The binder covered a mostly helical face of a DUF4296 domain-containing protein from unclassified Ignavibacteria, where aromatic and aliphatic side chains lie among charged ones. All structures and binding effects described here were computed, and none was measured.

Target: MIIKHFYSTFKLIFLVFTLYFSFGCNQNKIIEEEKFVKIYTDIIIAKETISGITLSSDTVLQRVLVKHNVSIEDYKATIQYYNQDSERWEKFFAKAIANLEKKRKKSAK

Starting binder, a 77-residue minibinder: MLELLEKLAKSVSNPQVKKVIKTIITVFSKILKSVDGDKKKDKGEKKKKKIIIIRILRFAIDFVYEQIELEEEKKKK

Structure prediction before any mutation:
């Protein structure tokens, strides 16, 4: 009787398949540093550009994230990743300042 | 402005939020000191760079307040 062997094998395959789908579908992705810096600086510029329009911080954030094709969950997970190590934030802010300074100089020409 | 962040860091109970505040203070203190110490640039360029740094610092302060509000809401629930 081979039915008992198939039953045990199906249970194992089902368990592995279930774990695989759960693991691969729900994992948040950390945004690359350059992209994360660009998202941050785009939020700043957008808030300064719309000074005559009353938009909430959440609305501006949402628009920038859609522009970069990034989920709010990935954005939040990236913040928590940077909170783990102060050196990550140090590099982040240094790049953000450099990028805005570069944009200012290009616009002045 | 950095003095405000120092006071805020003392009042915050969440270690992660406190660490973020201290990181912002450290980073911006270093950057501002570097700009003031750079004798190669003229005063006009130093002023323009400081304005950019202040813009980013103001946004970072707003971000810190948002994190504090989120933590407070969690505790009230």
């Amino acid at each position: 009787m081979i039915i008992k062997h198939f039953y045990s094998t199906f249970k194992l395959i089902f368990l592995v398949f279930t774990l695989y789908f759960s693991f691969g579908c729900n994992q948040n992705k950390i945004i690359e540093e350059e992209k994360f810096v660009k998202i941050y600086t785009d939020i700043i510029i957008a808030k300064e550009t719309i000074s005559g329009i009353t938009l909430s911080s959440d609305t501006v954030l949402q628009r920038v994230l859609v522009k970069h094709n990034v989920s709010i969950e990935d954005y939040k997970a990236t913040i928590q990743y940077y909170n783990q190590d102060s050196e990550r934030w140090e590099k982040f802010f240094a790049k953000a300042i450099a990028n805005l300074e570069k944009k200012r100089k290009k616009s002045a020409k | 402005m950095l003095e405000l962040l120092e006071k805020l860091a003392k009042s915050v109970s969440n270690p992660q939020v406190k660490k973020v505040i201290k990181t912002i203070i450290t980073v911006f203190s270093k950057i501002l000191k570097s700009v003031d110490g750079d004798k190669k640039k003229d005063k006009g360029e130093k002023k323009k760079k400081k304005i950019i740094i202040i813009r980013i610092l103001r946004f970072a302060i707003d971000f810190v307040y948002e994190q504090i509000e989120l933590e407070e809401e969690k505790k009230k629930k």

The binder's second and third helices lay across the target's Tyr40, Trp89, Phe93 and Ile97. Each candidate was built on the best design so far, called the working design, and compared with it.

## Candidate 1

E45L, I52V and E66K altered the third helix. Glu45 had paired with the target's Arg104, Ile52 had rested against its Leu100, Glu101 and Arg104, and Glu66 had grazed its Ser57. Predicted binding was far weaker, and the changes were dropped. No reliable placement emerged, perhaps because a salt bridge and nearby packing were disturbed together.

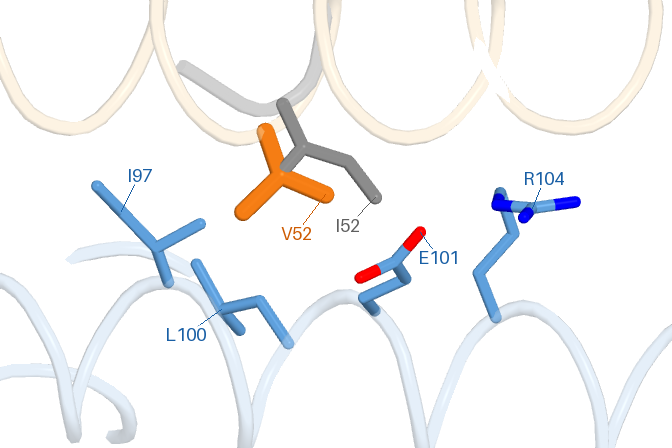
I52V overlaid on the earlier pose near Leu100, Glu101 and Arg104, with the old side chain gray, the new orange and target residues blue. These views use one predicted model apiece and draw its polar contacts as dashes; some don't hold up in repeat predictions, and the text doesn't count them.

## Candidate 2

E45K, K48E and K49Y changed a charged cluster. Glu45 and Lys49 had bridged to the target's Arg104 and Glu101 respectively, while Lys48 lay against Arg104. This candidate came out far behind in the prediction and was discarded. Its position was uncertain; losing both bridges may have outweighed any relief of repulsion at 48.

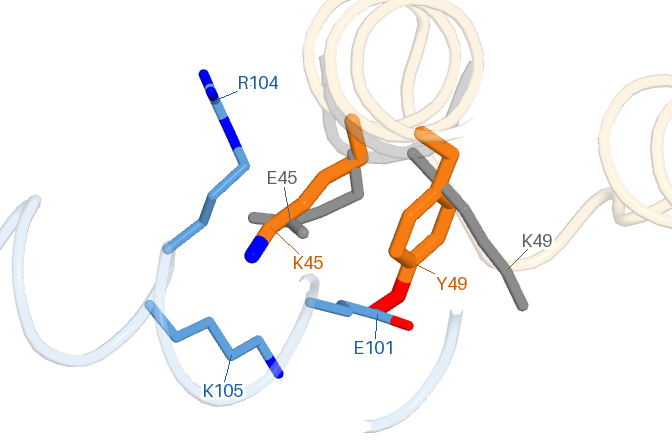
K49Y and E45K near the target's Glu101, Arg104 and Lys105.

## Candidate 3

Q16E replaced a second-helix glutamine without a lasting target contact. The predicted effect was neutral, so the working design stayed. The glutamate found no partner either.

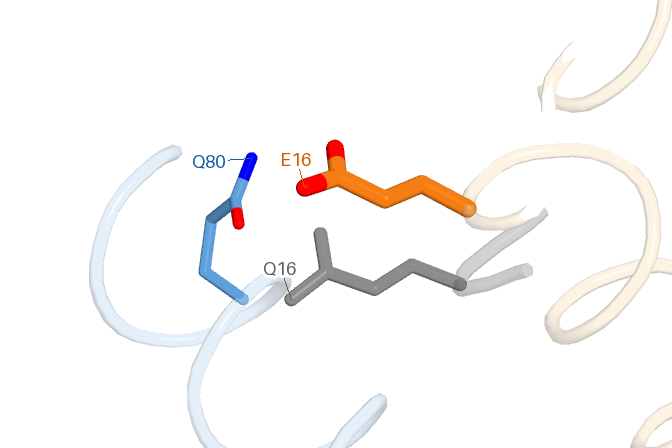
Q16E near the target's Gln80.

## Candidate 4

T23Y, F28M and F59W came together. Thr23 had touched the target's Ser86 and Trp89, Phe28 its Phe93, and Phe59 its Tyr40, Ile44 and Lys47. The modelled interaction held about level, and nothing was kept. The binder sat differently, with Tyr23 on the target's Glu90 and Phe93, Met28 disengaged, and Trp59 reaching its Trp89, Phe92 and Phe93. Gains and losses may have cancelled.

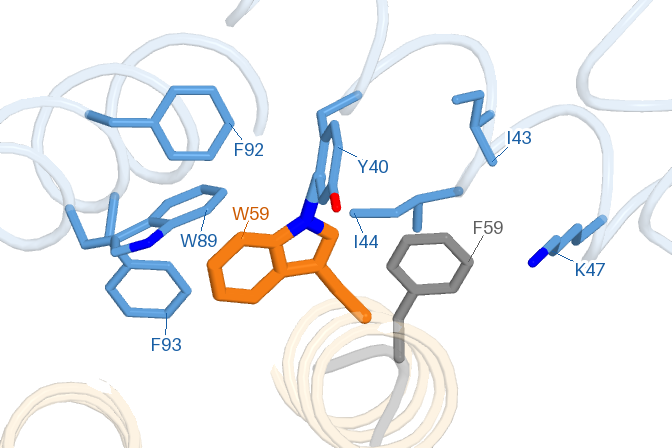
F59W among the target's Tyr40, Ile44, Trp89, Phe92 and Phe93.

## Candidate 5

F59E put an acid where the ring had met the target's Tyr40, Ile44 and Lys47. Predicted binding was stronger, making this the working design. Glu59 still touched all three and formed a salt bridge to Lys47, as did the binder's Asp62. Glutamate probably suited this spot because its methylenes could pack while its tip met the lysine.

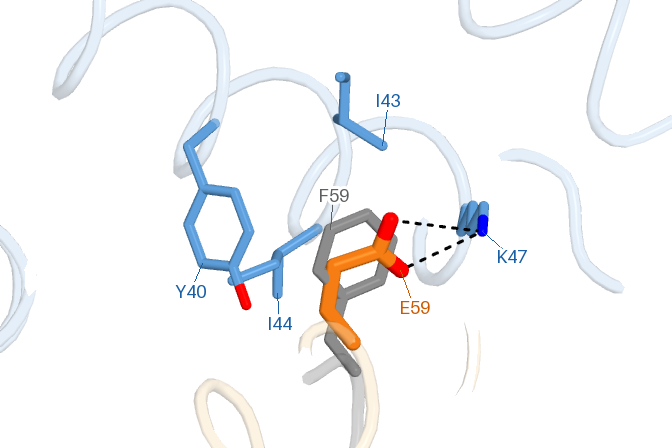
F59E beside the target's Tyr40, Ile44 and Lys47.

## Candidate 6

K41E, K49M and D62N each replaced a charged residue. Lys41, in a binder loop, had bridged to the target's Glu101, Lys49 had lain against its Ile97 and Glu101, and Asp62 had paired with its Lys47. The predicted effect was negative, and the set was dropped. Glu41 had no steady partner, Met49 kept only Glu101, and Asn62 merely brushed Lys47. The two lost salt bridges were a plausible cause.

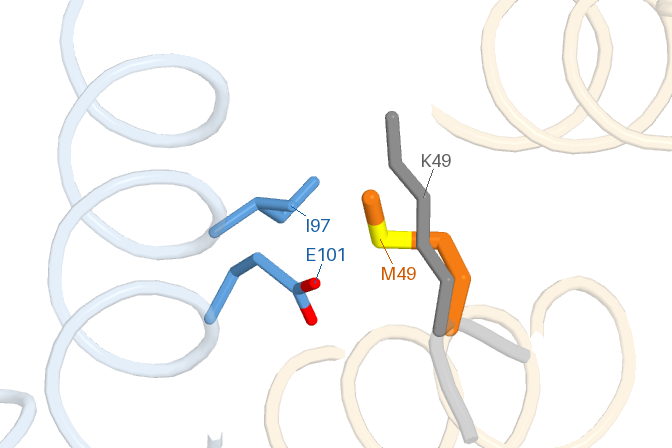
K49M beside the target's Ile97 and Glu101.

## Candidate 7

S34D and I56V changed one residue in each contacting helix. Ser34 had no regular partner, whereas Ile56 nestled among the target's Tyr40, Ile44, Phe93, Ala96, Ile97 and Leu100. The modelled interaction got stronger, and both were carried forward. Asp34 remained free. Val56 retained Phe93, Ile97 and Tyr40, including a hydrogen bond from its own backbone to that tyrosine. Fewer contacts did not explain the gain.

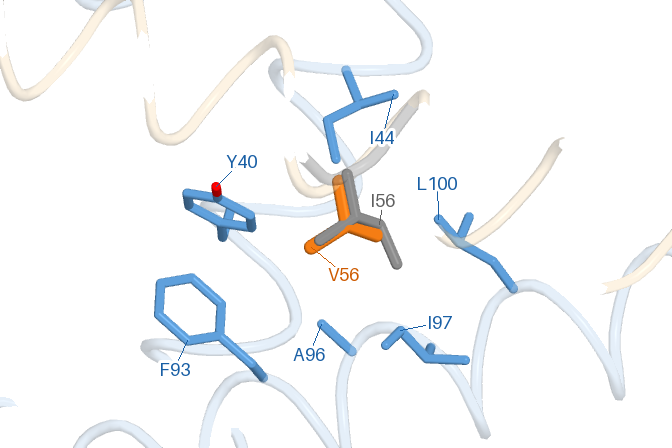
I56V among the target's Tyr40, Phe93, Ile97 and Leu100.

## Candidate 8

V20G, D36E and E59Q followed. Val20 had touched the target's Asn83, Asp36 nothing consistently, and Glu59 its Tyr40, Ile44 and Lys47. Predicted binding hardly moved, and none was adopted. Gly20 only grazed Asn83, while Gln59 kept its packing and hydrogen-bonded to Lys47, suggesting that a neutral polar tip could also serve.

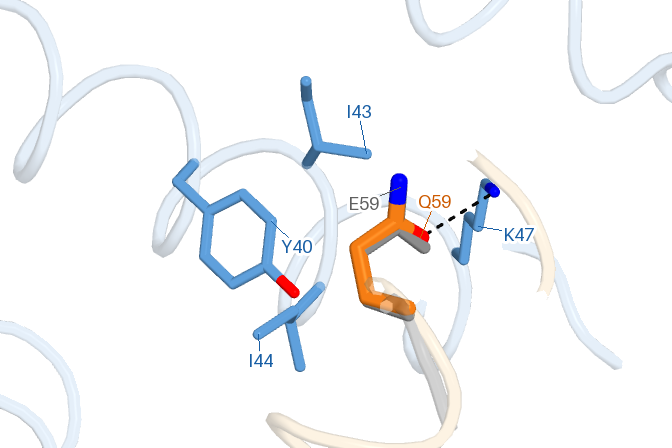
E59Q beside the target's Tyr40, Ile44 and Lys47.

## Candidate 9

Q16E was tried on the updated binder, where Gln16 still lacked a stable partner. It came out level in the prediction and was left aside. Glu16 also stayed unengaged, and small contact losses along the third helix had no evident cost.

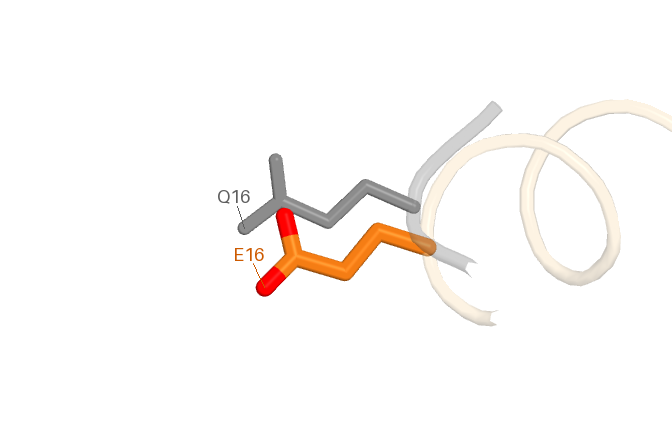
Q16E, with no target residue near enough to draw.

## Candidate 10

F63Y added a hydroxyl to a third-helix ring lying on the target's Ile79 and Trp89. The predicted effect was negligible, so phenylalanine stayed. Tyr63 touched only Ile79, and its hydroxyl gained no hydrogen bond to the target.

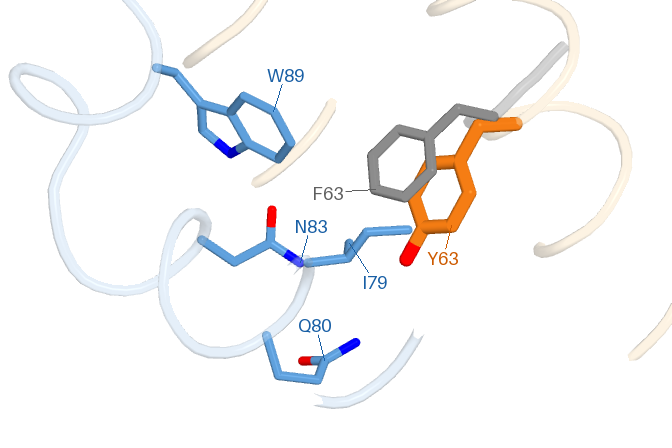
F63Y near the target's Ile79, Asn83 and Trp89.

## Candidate 11

V27R, F28Q and E59D involved both helices. Val27 and Phe28 had covered the target's Phe93, Val27 also touching Glu90, and Glu59 had bridged to its Lys47. The modelled interaction got much weaker, and the changes were discarded. No dependable pose was found. Polar groups over Phe93 could have been costly, as could the shorter reach of aspartate.

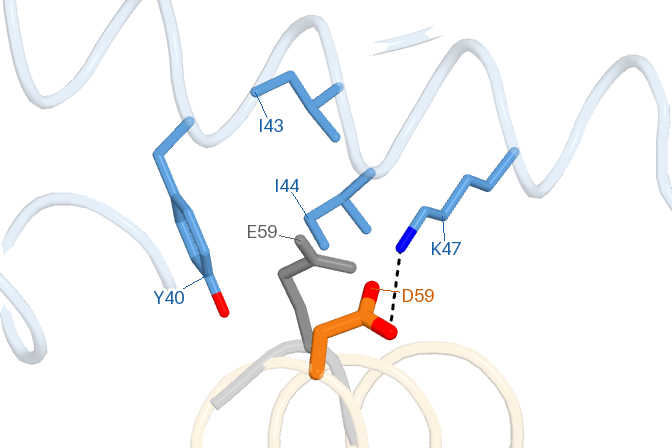
E59D near the target's Tyr40, Ile44 and Lys47.

## Candidate 12

I31K replaced a second-helix residue resting on the target's Ile97. Predicted binding was about the same, and the working design stood. Lys31 lay along the target's Ala94 and Ile97, its hydrocarbon stem apparently standing in for isoleucine.

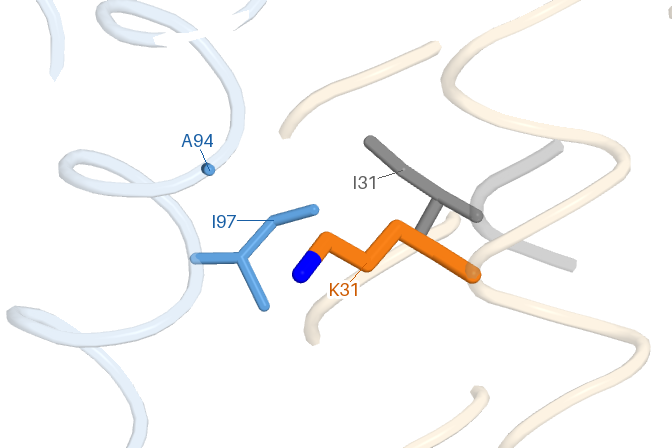
I31K beside the target's Ala94 and Ile97.

## Candidate 13

I31K returned with I51D and F63M. Ile31 had touched the target's Ile97, Phe63 its Ile79 and Trp89, and third-helix Ile51 nothing steadily. The combination came out ahead in the prediction and became the working design. Lys31 again met Ala94 and Ile97, Asp51 stayed free, and Met63 added the target's Tyr40 to that position's contacts. Since I31K alone had been neutral, the flexible methionine or the added acid may have mattered more.

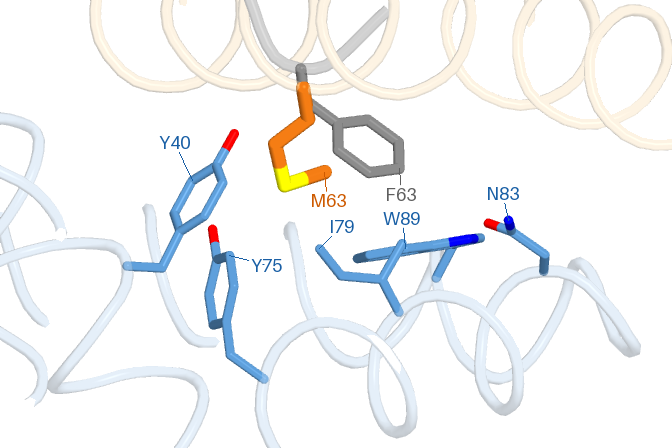
F63M among the target's Tyr40, Ile79 and Trp89.

## Candidate 14

V20T, R55K and L70F were combined. Val20 had touched the target's Asn83, Arg55 had paired with its Glu48, and Leu70 had skimmed its Lys76. The modelled interaction was little changed, and none was retained. Thr20 hydrogen-bonded to Asn83 and Phe70 leaned on Lys76. Lys55 kept the bridge but approached the target's Arg104, possibly offsetting those gains.

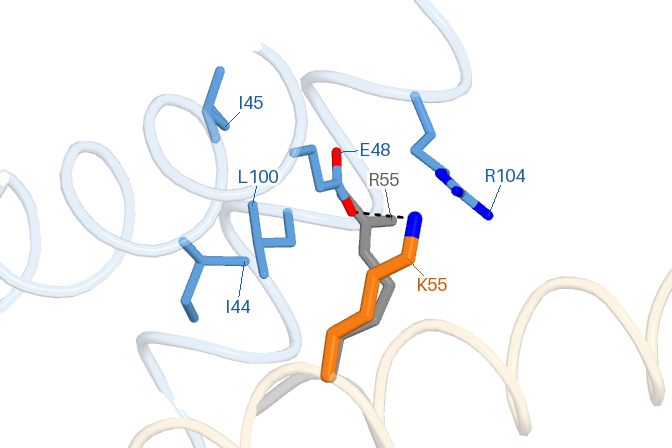
R55K near the target's Glu48 and Arg104.

## Candidate 15

I24V, A60Y and M63L reshaped the central packing. Ile24 and Ala60 had touched the target's Phe93, Ala60's backbone had bonded to its Tyr40, and Met63 had met its Tyr40, Ile79 and Trp89. The predicted effect was positive, and all three were kept. Val24 held Phe93, Leu63 held Ile79 and Trp89, and Tyr60 added Trp89 while preserving alanine's contacts. The ring may have filled spare room, though no change was tested alone.

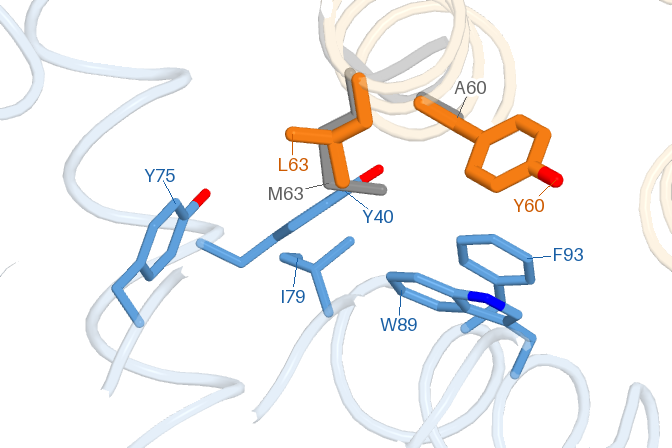
M63L and A60Y among the target's Tyr40, Ile79, Trp89 and Phe93.

## Candidate 16

K77Q changed the binder's C-terminal residue, which had no persistent target contact. Predicted binding was stronger, and the change was carried forward. Gln77 found no partner either, leaving the gain unexplained by contacts.

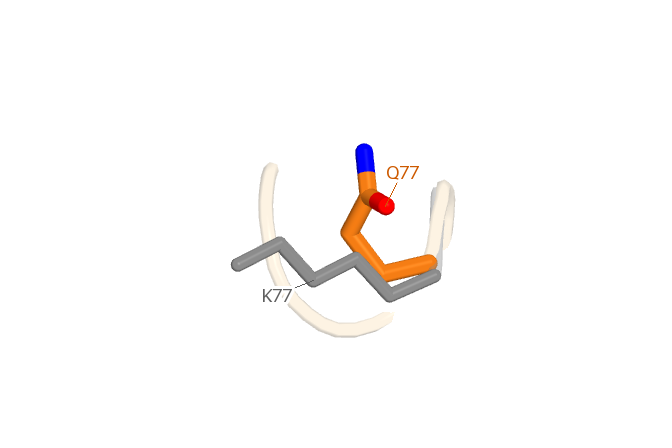
K77Q, with no target residue within drawing range.

## Candidate 17

I52K, V56Y and L70A altered the third helix. Ile52 had rested on the target's Ile97, Leu100, Glu101 and Arg104, Val56 on its Tyr40, Phe93, Ala96 and Ile97, and Leu70 had brushed its Gln80. The candidate fell far behind in the prediction and was dropped. It could not be placed reliably; tyrosine may have crowded a snug site while lysine brought charge against hydrophobic residues and Arg104.

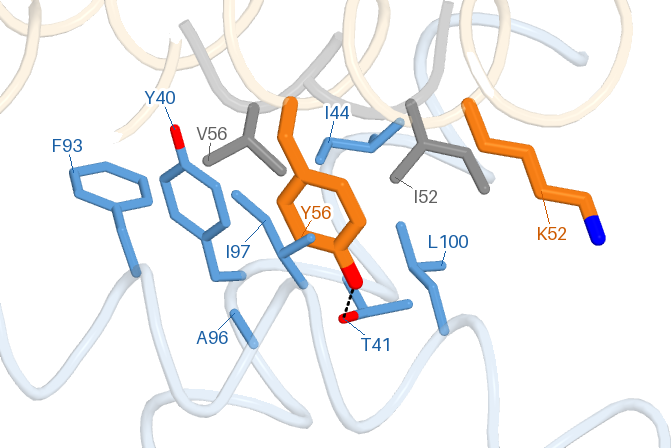
V56Y and I52K near the target's Tyr40, Phe93, Ile97 and Leu100.

## What the target wants

Candidate 16 was the best overall, with a confidently modelled interface and far stronger predicted binding than the start. It carried I24V, I31K, S34D, I51D, I56V, F59E, A60Y, F63L and K77Q.

Final binder: MLELLEKLAKSVSNPQVKKVIKTVITVFSKKLKDVDGDKKKDKGEKKKKKDIIIRVLREYIDLVYEQIELEEEKKKQ

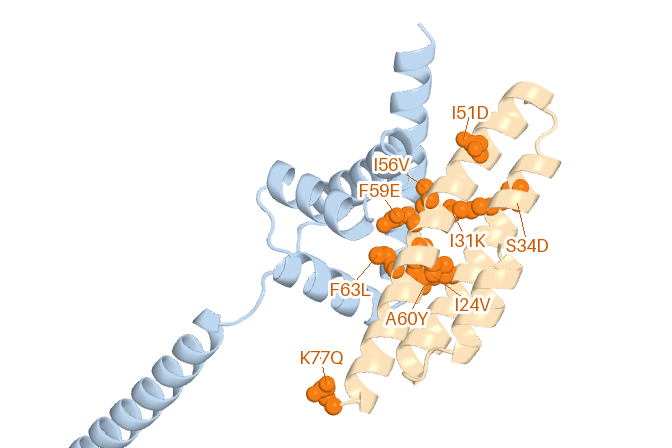
The final complex, with the target pale blue, the binder pale orange and side chains that differ from the start as orange spheres.

The predictions favored a hydrophobic center. Binder Val24, Phe28, Val56 and Tyr60 covered the target's Phe93, with Ile52 and Ile53 on its Ile97 and Leu63 on its Ile79 and Trp89. Position 56 suited a compact aliphatic side chain, 60 accepted an aromatic, and 31 tolerated lysine.

Around that center they favored complementary charges: binder Glu59 and Asp62 for the target's Lys47, Arg55 for its Glu48, Lys49 for its Glu101, and Glu45 for its Arg104. Glutamate at 59 was the clearest single gain at the interface.

The predictions argued against removing several salt bridges at once, putting polar residues at both 27 and 28, or combining charge at 52 with bulk at 56, although each warning came from changes made in groups.